Designing a minibinder against a Marinimicrobia lipocalin-like protein

This site poses a problem of mixed chemistry: aromatic and aliphatic side chains spread across strands and a helix, with acidic residues nearby. A binder must cover greasy surface while leaving charged groups with water or a partner. The target is a lipocalin-like domain-containing protein from a Marinimicrobia bacterium, and the binder has 80 residues and three helices.

Target sequence: MRRILILSFALFLFSCEDEKEKTSDSNLVGTWNLSNMGEYENAANCSGAIDNTGWAFAQAFGMTGSLDFKTDGSGTISVTVLGMSESGQFSWSEGKNEFCVEGECIPFKVEGNTLSYDDKQDAYCEDNDGNETSQTSESSCNNAGNIWYDASCTVSEYTKQ

Starting binder sequence: KKKKKKNFFLIFYEFPILFHAMGRVARKNPNPDQIYKNLDRFFDKVKKDLSDEISDDEIDDLKRRFLERLDKFLKKKFKQ

A model of the two together, with the target as the first chain:
């Protein structure tokens, strides 16, 4: 009653606009092309400036990638490197920002026409056989003759086609 | 063929990891020897993990093609 004449008309118009904005949520449907790979300045928090030197290497090796989100909750991921092309199937669901391959799910963020996901790795020490060791610092790892890997957080960014 | 799943895993997960590692080495220390060493380790891991799917000869050929591209890239990128 308090909104019957004016608010009902406004809600009707805004409901149409909301439905158009919810069709913007359907804008996840479609093809997204790999457009950047980077490493965050702050590995612990996956934050700060992004260095994309890894993307320069990827482009030099001819890497391309795409994510194709389909309306039925399925999708196709496609990747090319050095002329080798592969594709795989993934699943996704409305309201859940993740894509899943054989039960392994990767959460992602969408901001405008950019879809991104992070890959965080803690620092660790690896021996010459490829096994993680008990050393927890770079100096103790190197002194043991082992290989230290710094903490990292990397991002893959896709742009909607 | 069943190798399609293993090749997909290699391309989707392992190559991006390699490219980030090469980027880290290039940022931290522009000594190309460490980048080549990381590449050697990567392909040794590929041989171990995918020995039932891809022959050592095929992996050695892939490594050779990567090394050729890497050499050209590093010469242009760092000019040293």
């Amino acid at each position: 009653m308090r909104r019957i004449l004016i608010l009902s008309f406004a809600l009707f118009l805004f409901s149409c606009e909301d439905e158009k904005e919810k069709t913007s949520d359907s804008n996840l449907v479609g093809t997204w092309n790999l457009s950047n790979m980077g490493e965050y300045e702050n590995a612990a928090n996956c934050s700060g400036a992004i260095d994309n030197t890894g993307w320069a290497f990827a482009q030099a090796f001819g890497m391309t990638g795409s994510l194709d989100f389909k309306t039925d909750g399925s999708g196709t991921i496609s990747v090319t490197v050095l002329g080798m092309s592969e594709s795989g199937q993934f699943s996704w669901s409305e309201g859940k920002n993740e894509f899943c391959v054989e039960g392994e799910c990767i959460p992602f963020k969408v901001e405008g026409n950019t879809l991104s996901y992070d890959d965080k790795q803690d620092a660790y020490c690896e021996d010459n056989d490829g096994n993680e060791t008990s050393q927890t610092s770079e100096s103790s790892c190197n002194n043991a003759g082992n290989i230290w890997y710094d903490a990292s957080c990397t991002v893959s960014e896709y742009t909607k086609q | 063929k069943k190798k399609k799943k293993k090749n997909f895993f290699l391309i989707f997960y392992e190559f991006p990891i390699l490219f980030h590692a090469m980027g880290r080495v290039a940022r931290k220390n522009p000594n190309p020897d460490q980048i080549y060493k990381n590449l050697d380790r990567f392909f040794d891991k590929v041989k171990k993990d995918l020995s039932d799917e891809i022959s050592d000869d095929e992996i050695d050929d892939l490594k050779r093609r990567f090394l050729e591209r890497l050499d050209k890239f590093l010469k242009k990128k760092f000019k040293q």

Every structure and binding change described here comes from computational prediction, not measurement. Each trial modifies the best design so far, the incumbent, and is compared with it.

1. K48R leaves predicted binding about the same. Lys48, on binder helix 2, has no steady target contact, whereas arginine rests against target Asp129 and hydrogen-bonds to its backbone. The added contact brings no clear benefit, so the starting design remains the incumbent.

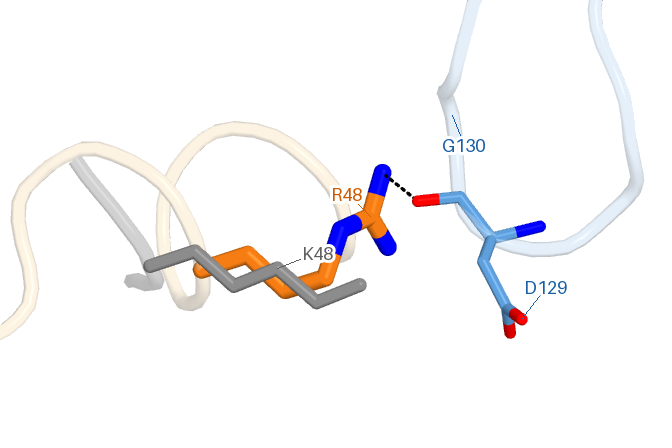
K48R beside target Asp129 and Gly130, with the old side chain gray, the new one orange and target residues blue. Only one of the repeated predictions is pictured each time, with dashes for its possible hydrogen bonds; only those that persist from model to model count as bonds in the text.

2. P16L with L62G is predicted to impair binding severely. In the incumbent, Pro16 on helix 1 meets target Met63, and Leu62 on helix 3 meets target Leu82 and Met84. The variant cannot be placed reliably on the target. Leucine may reshape helix 1, and glycine may loosen helix 3, but their effects cannot be separated. Both are dropped.

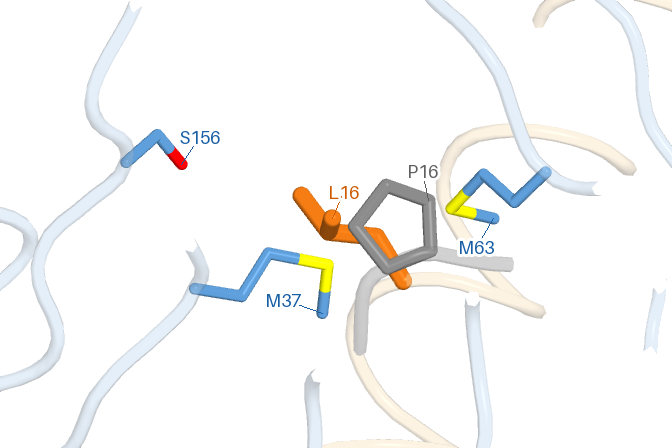
P16L with target Met37, Met63 and Ser156.

3. R41M underperforms in silico and is discarded. Arg41, on binder helix 2, lies against target Ile147, while methionine finds no steady partner. The salt bridge from binder Lys28 to target Asp150 also disappears, so the cost may reflect a wider shift in this particular design more than a need for arginine.

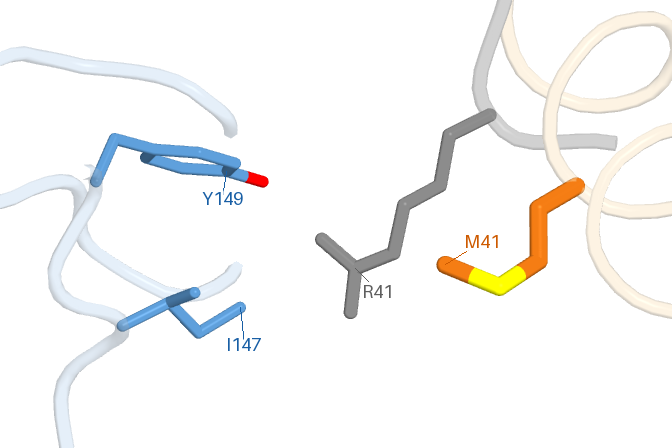
R41M with target Ile147 and Tyr149.

4. With H20L, predicted binding is weaker. On binder helix 1, leucine touches target Met37, Gly38 and Thr154 just as histidine does, although binder Arg69 loses target Leu82. Histidine's flat, polar ring may suit the threonine and nearby backbone better than a branched hydrocarbon does. The binder keeps His20.

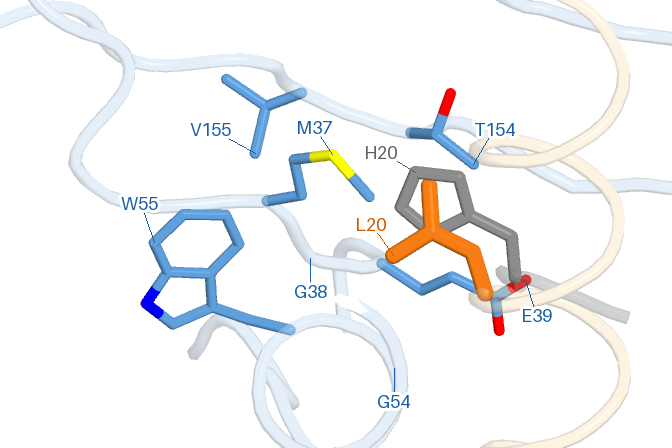
H20L among target residues including Met37, Gly38 and Thr154.

5. N38E is predicted to improve binding and gives a new incumbent. Neither side chain at this helix 2 position steadily touches the target. Elsewhere, binder Phe12 gains target Phe9, and binder Tyr13 meets target Leu5 and hydrogen-bonds to its backbone. The effect appears indirect, and the contacts do not reveal how glutamate causes it.

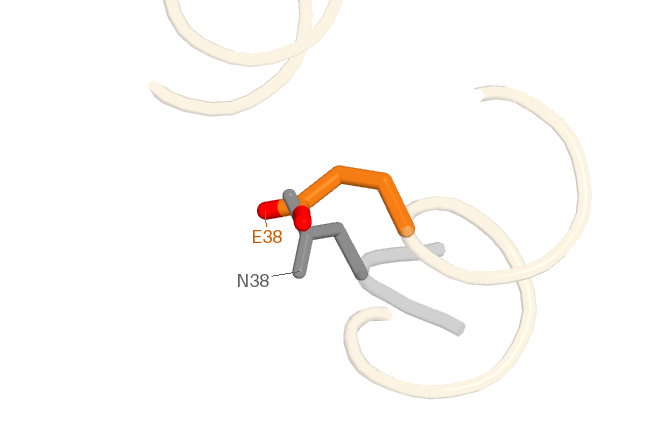
N38E, with no target residue close enough to be drawn.

6. I17K outperforms the incumbent in silico by a wide margin and is carried forward with N38E. Ile17, on binder helix 1, has no steady target contact, and lysine only grazes target Asp119. Binder Phe8 gains target Ile77, Glu86 and Ser87, while binder Phe12 loses target Phe9 and Glu86, and the hydrogen bond to target Leu5 goes. A positive charge near acidic surface may help reseat the helix, though so faint a contact hardly explains the gain alone.

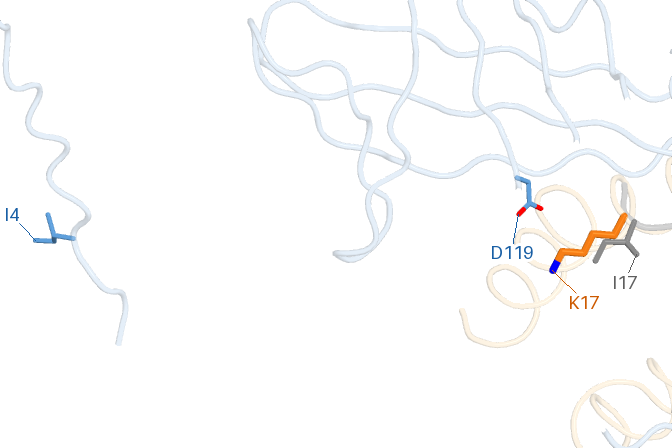
I17K with target Ile4 and Asp119.

7. R69I makes little difference to predicted binding and is not retained. Isoleucine preserves the packing of binder Arg69, on helix 3, against target Ala60, Phe61 and Leu82, but cannot hydrogen-bond to the Ala60 backbone. That bond appears dispensable, although contacts between helix 1 and the target strands also shift.

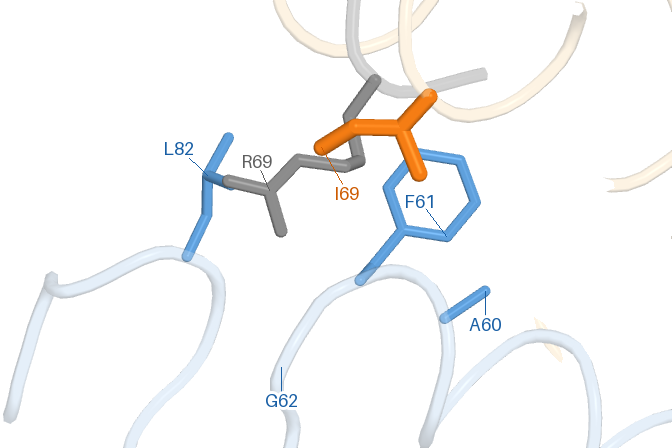
R69I with target Ala60, Phe61, Gly62 and Leu82.

8. After P16I, predicted binding is far weaker. Isoleucine keeps proline's contact with target Met63 and adds Met37. Further along the helix, binder Asn7 loses target Glu86, binder Lys5 forms a salt bridge with it, and binder Phe8 trades target Ile77 and Ser87 for Met84. Proline's compact ring, or its tendency to bend a helix, may position this whole segment. That would also fit trial 2, and the proline stays.

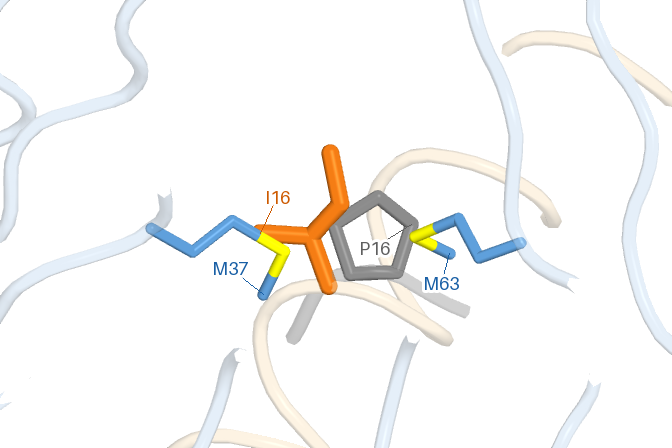
P16I with target Met37 and Met63.

9. R41L performs about as well as the incumbent in silico and is not adopted. Binder Arg41 now hydrogen-bonds to target Tyr124 and Tyr149 and forms a salt bridge with Glu126, whereas leucine makes no steady contact. Losing these bonds costs surprisingly little. Alongside trial 3, this suggests that the position's importance depends on the replacement or the surrounding sequence.

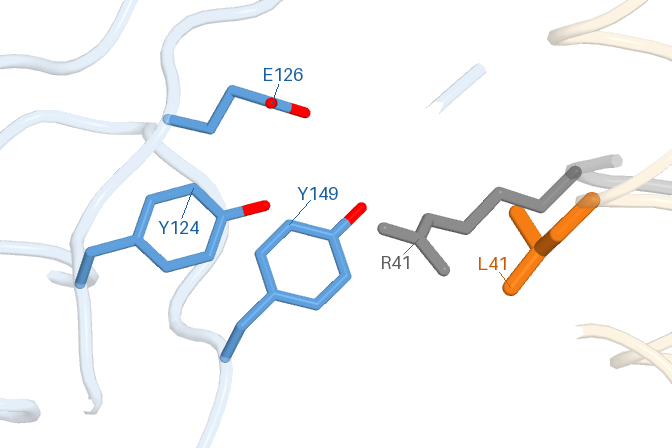
R41L with target Tyr124, Glu126 and Tyr149.

10. K48R together with F66A makes predicted binding stronger, and both enter the incumbent. Binder position 48 exchanges a hydrogen bond to target Asn131 for contact with Asp129. On helix 3, alanine keeps phenylalanine's contacts with target Phe61 and Leu82 but loses Val81. Among other shifts, binder Ile11, Phe15 and Phe19 gain target Thr80, Leu82 and Met37, respectively. Removing bulk may let helix 1 settle differently, but K48R was neutral only in an earlier background, so neither substitution earns sole credit.

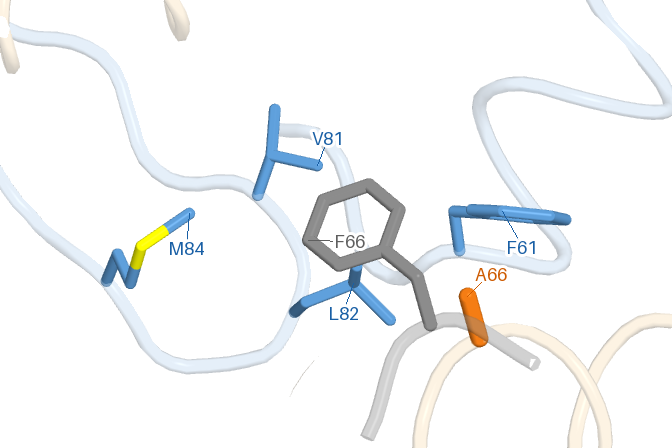
F66A with target Phe61, Val81, Leu82 and Met84.

11. F12Y has no clear effect on predicted binding. The ring on binder helix 1 still lies against target Ile77 and Val79, and its new hydroxyl hydrogen-bonds to target Tyr117. That bond may only repay the cost of taking the hydroxyl out of water. The incumbent stands.

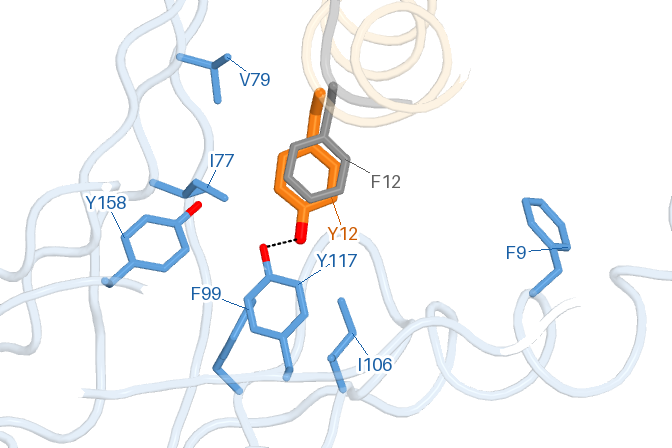
F12Y among target residues including Ile77, Val79 and Tyr117.

12. With L62F, predicted binding is essentially unchanged. Binder Leu62 touches target Leu82 and Met84, while phenylalanine retains only Met84. Gains elsewhere, including binder Phe8 against target Val79 and Gly88, may offset the loss. The larger side chain offers no evident advantage, and leucine stays.

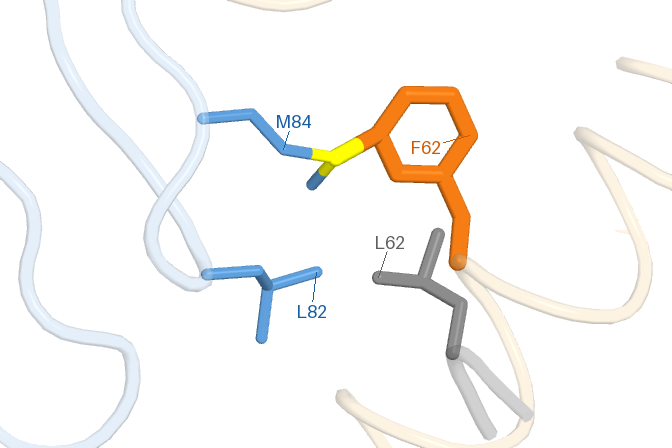
L62F with target Leu82 and Met84.

13. D49S roughly matches the incumbent in silico and is set aside. Neither residue at this helix 2 position has a steady target partner, which may explain the tolerance. Other contacts shuffle without net benefit: binder Lys17 gains a hydrogen bond to target Tyr124, for example, while binder Phe8 loses target Ile77.

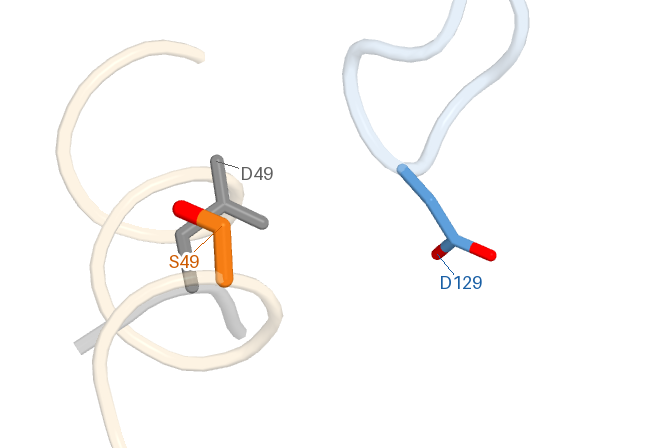
D49S with target Asp129.

14. Combining F12Y and M22F leaves predicted binding level, and neither is kept. Tyrosine again hydrogen-bonds to target Tyr117. Binder Met22, on helix 1, touches target Phe57, and phenylalanine also reaches Phe61. However, binder Leu39 loses target Phe61 and binder Ala66 loses target Leu82, so packing may simply be redistributed.

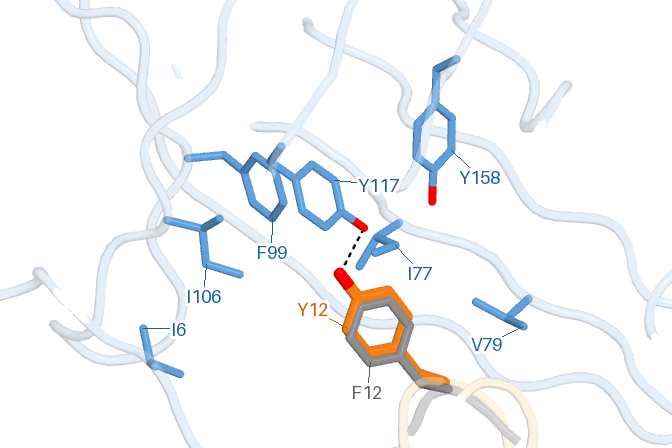
F12Y with target residues including Ile6, Ile77, Val79 and Tyr117.

15. M22P is predicted to impair binding greatly and is rejected. Proline still touches target Phe57, as methionine does, but binder Ile11, Phe12 and Pro16 lose target Thr80, Val79 and Met63, respectively. Proline lacks the backbone NH needed for helical hydrogen bonding, so a second one in helix 1 probably distorts the binding face.

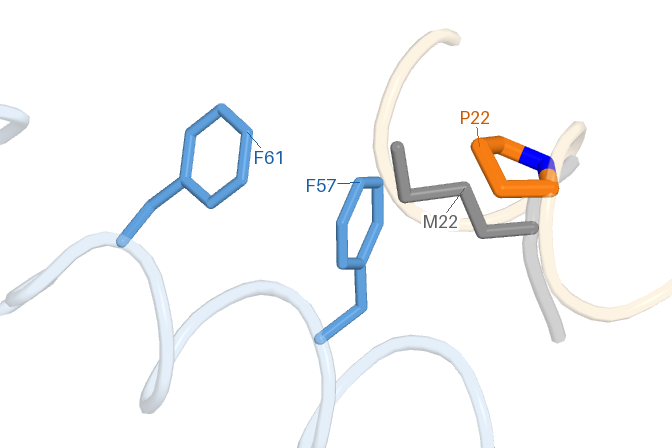
M22P with target Phe57 and Phe61.

16. F19Y underperforms the incumbent in silico and is not carried forward. Binder Phe19 sits among target Met37, Phe57, Ala58, Phe61 and Met63. Tyrosine keeps these and adds Gly54, while binder Pro16 moves from target Met63 to Met37. The hydroxyl gains no hydrogen bond to the target, and may be costly to bury in this nonpolar pocket.

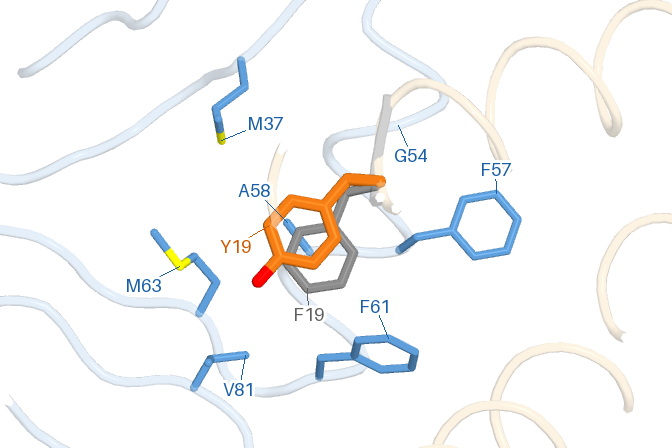
F19Y among target residues including Met37, Gly54, Phe57, Phe61 and Met63.

The best design overall comes from trial 10 and carries I17K, N38E, K48R and F66A. Its predicted binding is far stronger than the starting design's, and its interface is modelled with confidence.

Final binder sequence: KKKKKKNFFLIFYEFPKLFHAMGRVARKNPNPDQIYKELDRFFDKVKRDLSDEISDDEIDDLKRRALERLDKFLKKKFKQ

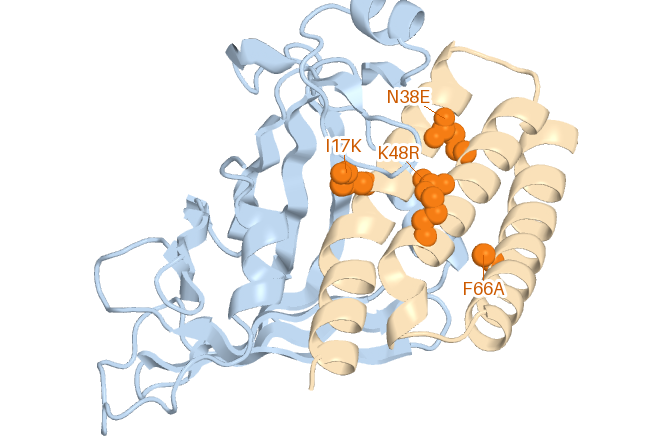
The final complex, with the target pale blue, the binder pale orange and side chains that differ from the start as orange spheres.

The predictions favor a hydrophobic face on binder helix 1. Phe8, Ile11, Phe12 and Phe15 cover the target strands around Ile77, Val79, Val81 and Met84, while binder Phe19 sits beside target Phe57, Phe61 and Met63. On binder helix 3, Leu62, Ala66, Leu70 and Phe73 extend this nonpolar cover. Basic side chains meet the acidic patches: binder Arg24 and Arg27 pair with target Glu39, Arg27 also with target Asp51, and binder Lys45 with target Glu126. Many of these roles rest on modelled contacts alone.

Among the binder positions tested, the predictions favor proline at 16, lysine at 17, phenylalanine at 19, histidine at 20, glutamate at 38, and alanine at 66 together with arginine at 48. They tolerate tyrosine at 12, phenylalanine at 62 or (alongside F12Y) at 22, serine at 49 and isoleucine at 69, while replacing Arg41 gives mixed results. They argue against bulky aliphatic side chains at 16, a hydroxyl on the ring at 19, leucine at 20 and proline at 22. Overall, they appear to reward a well-seated helix 1 more than any extra hydrogen bond.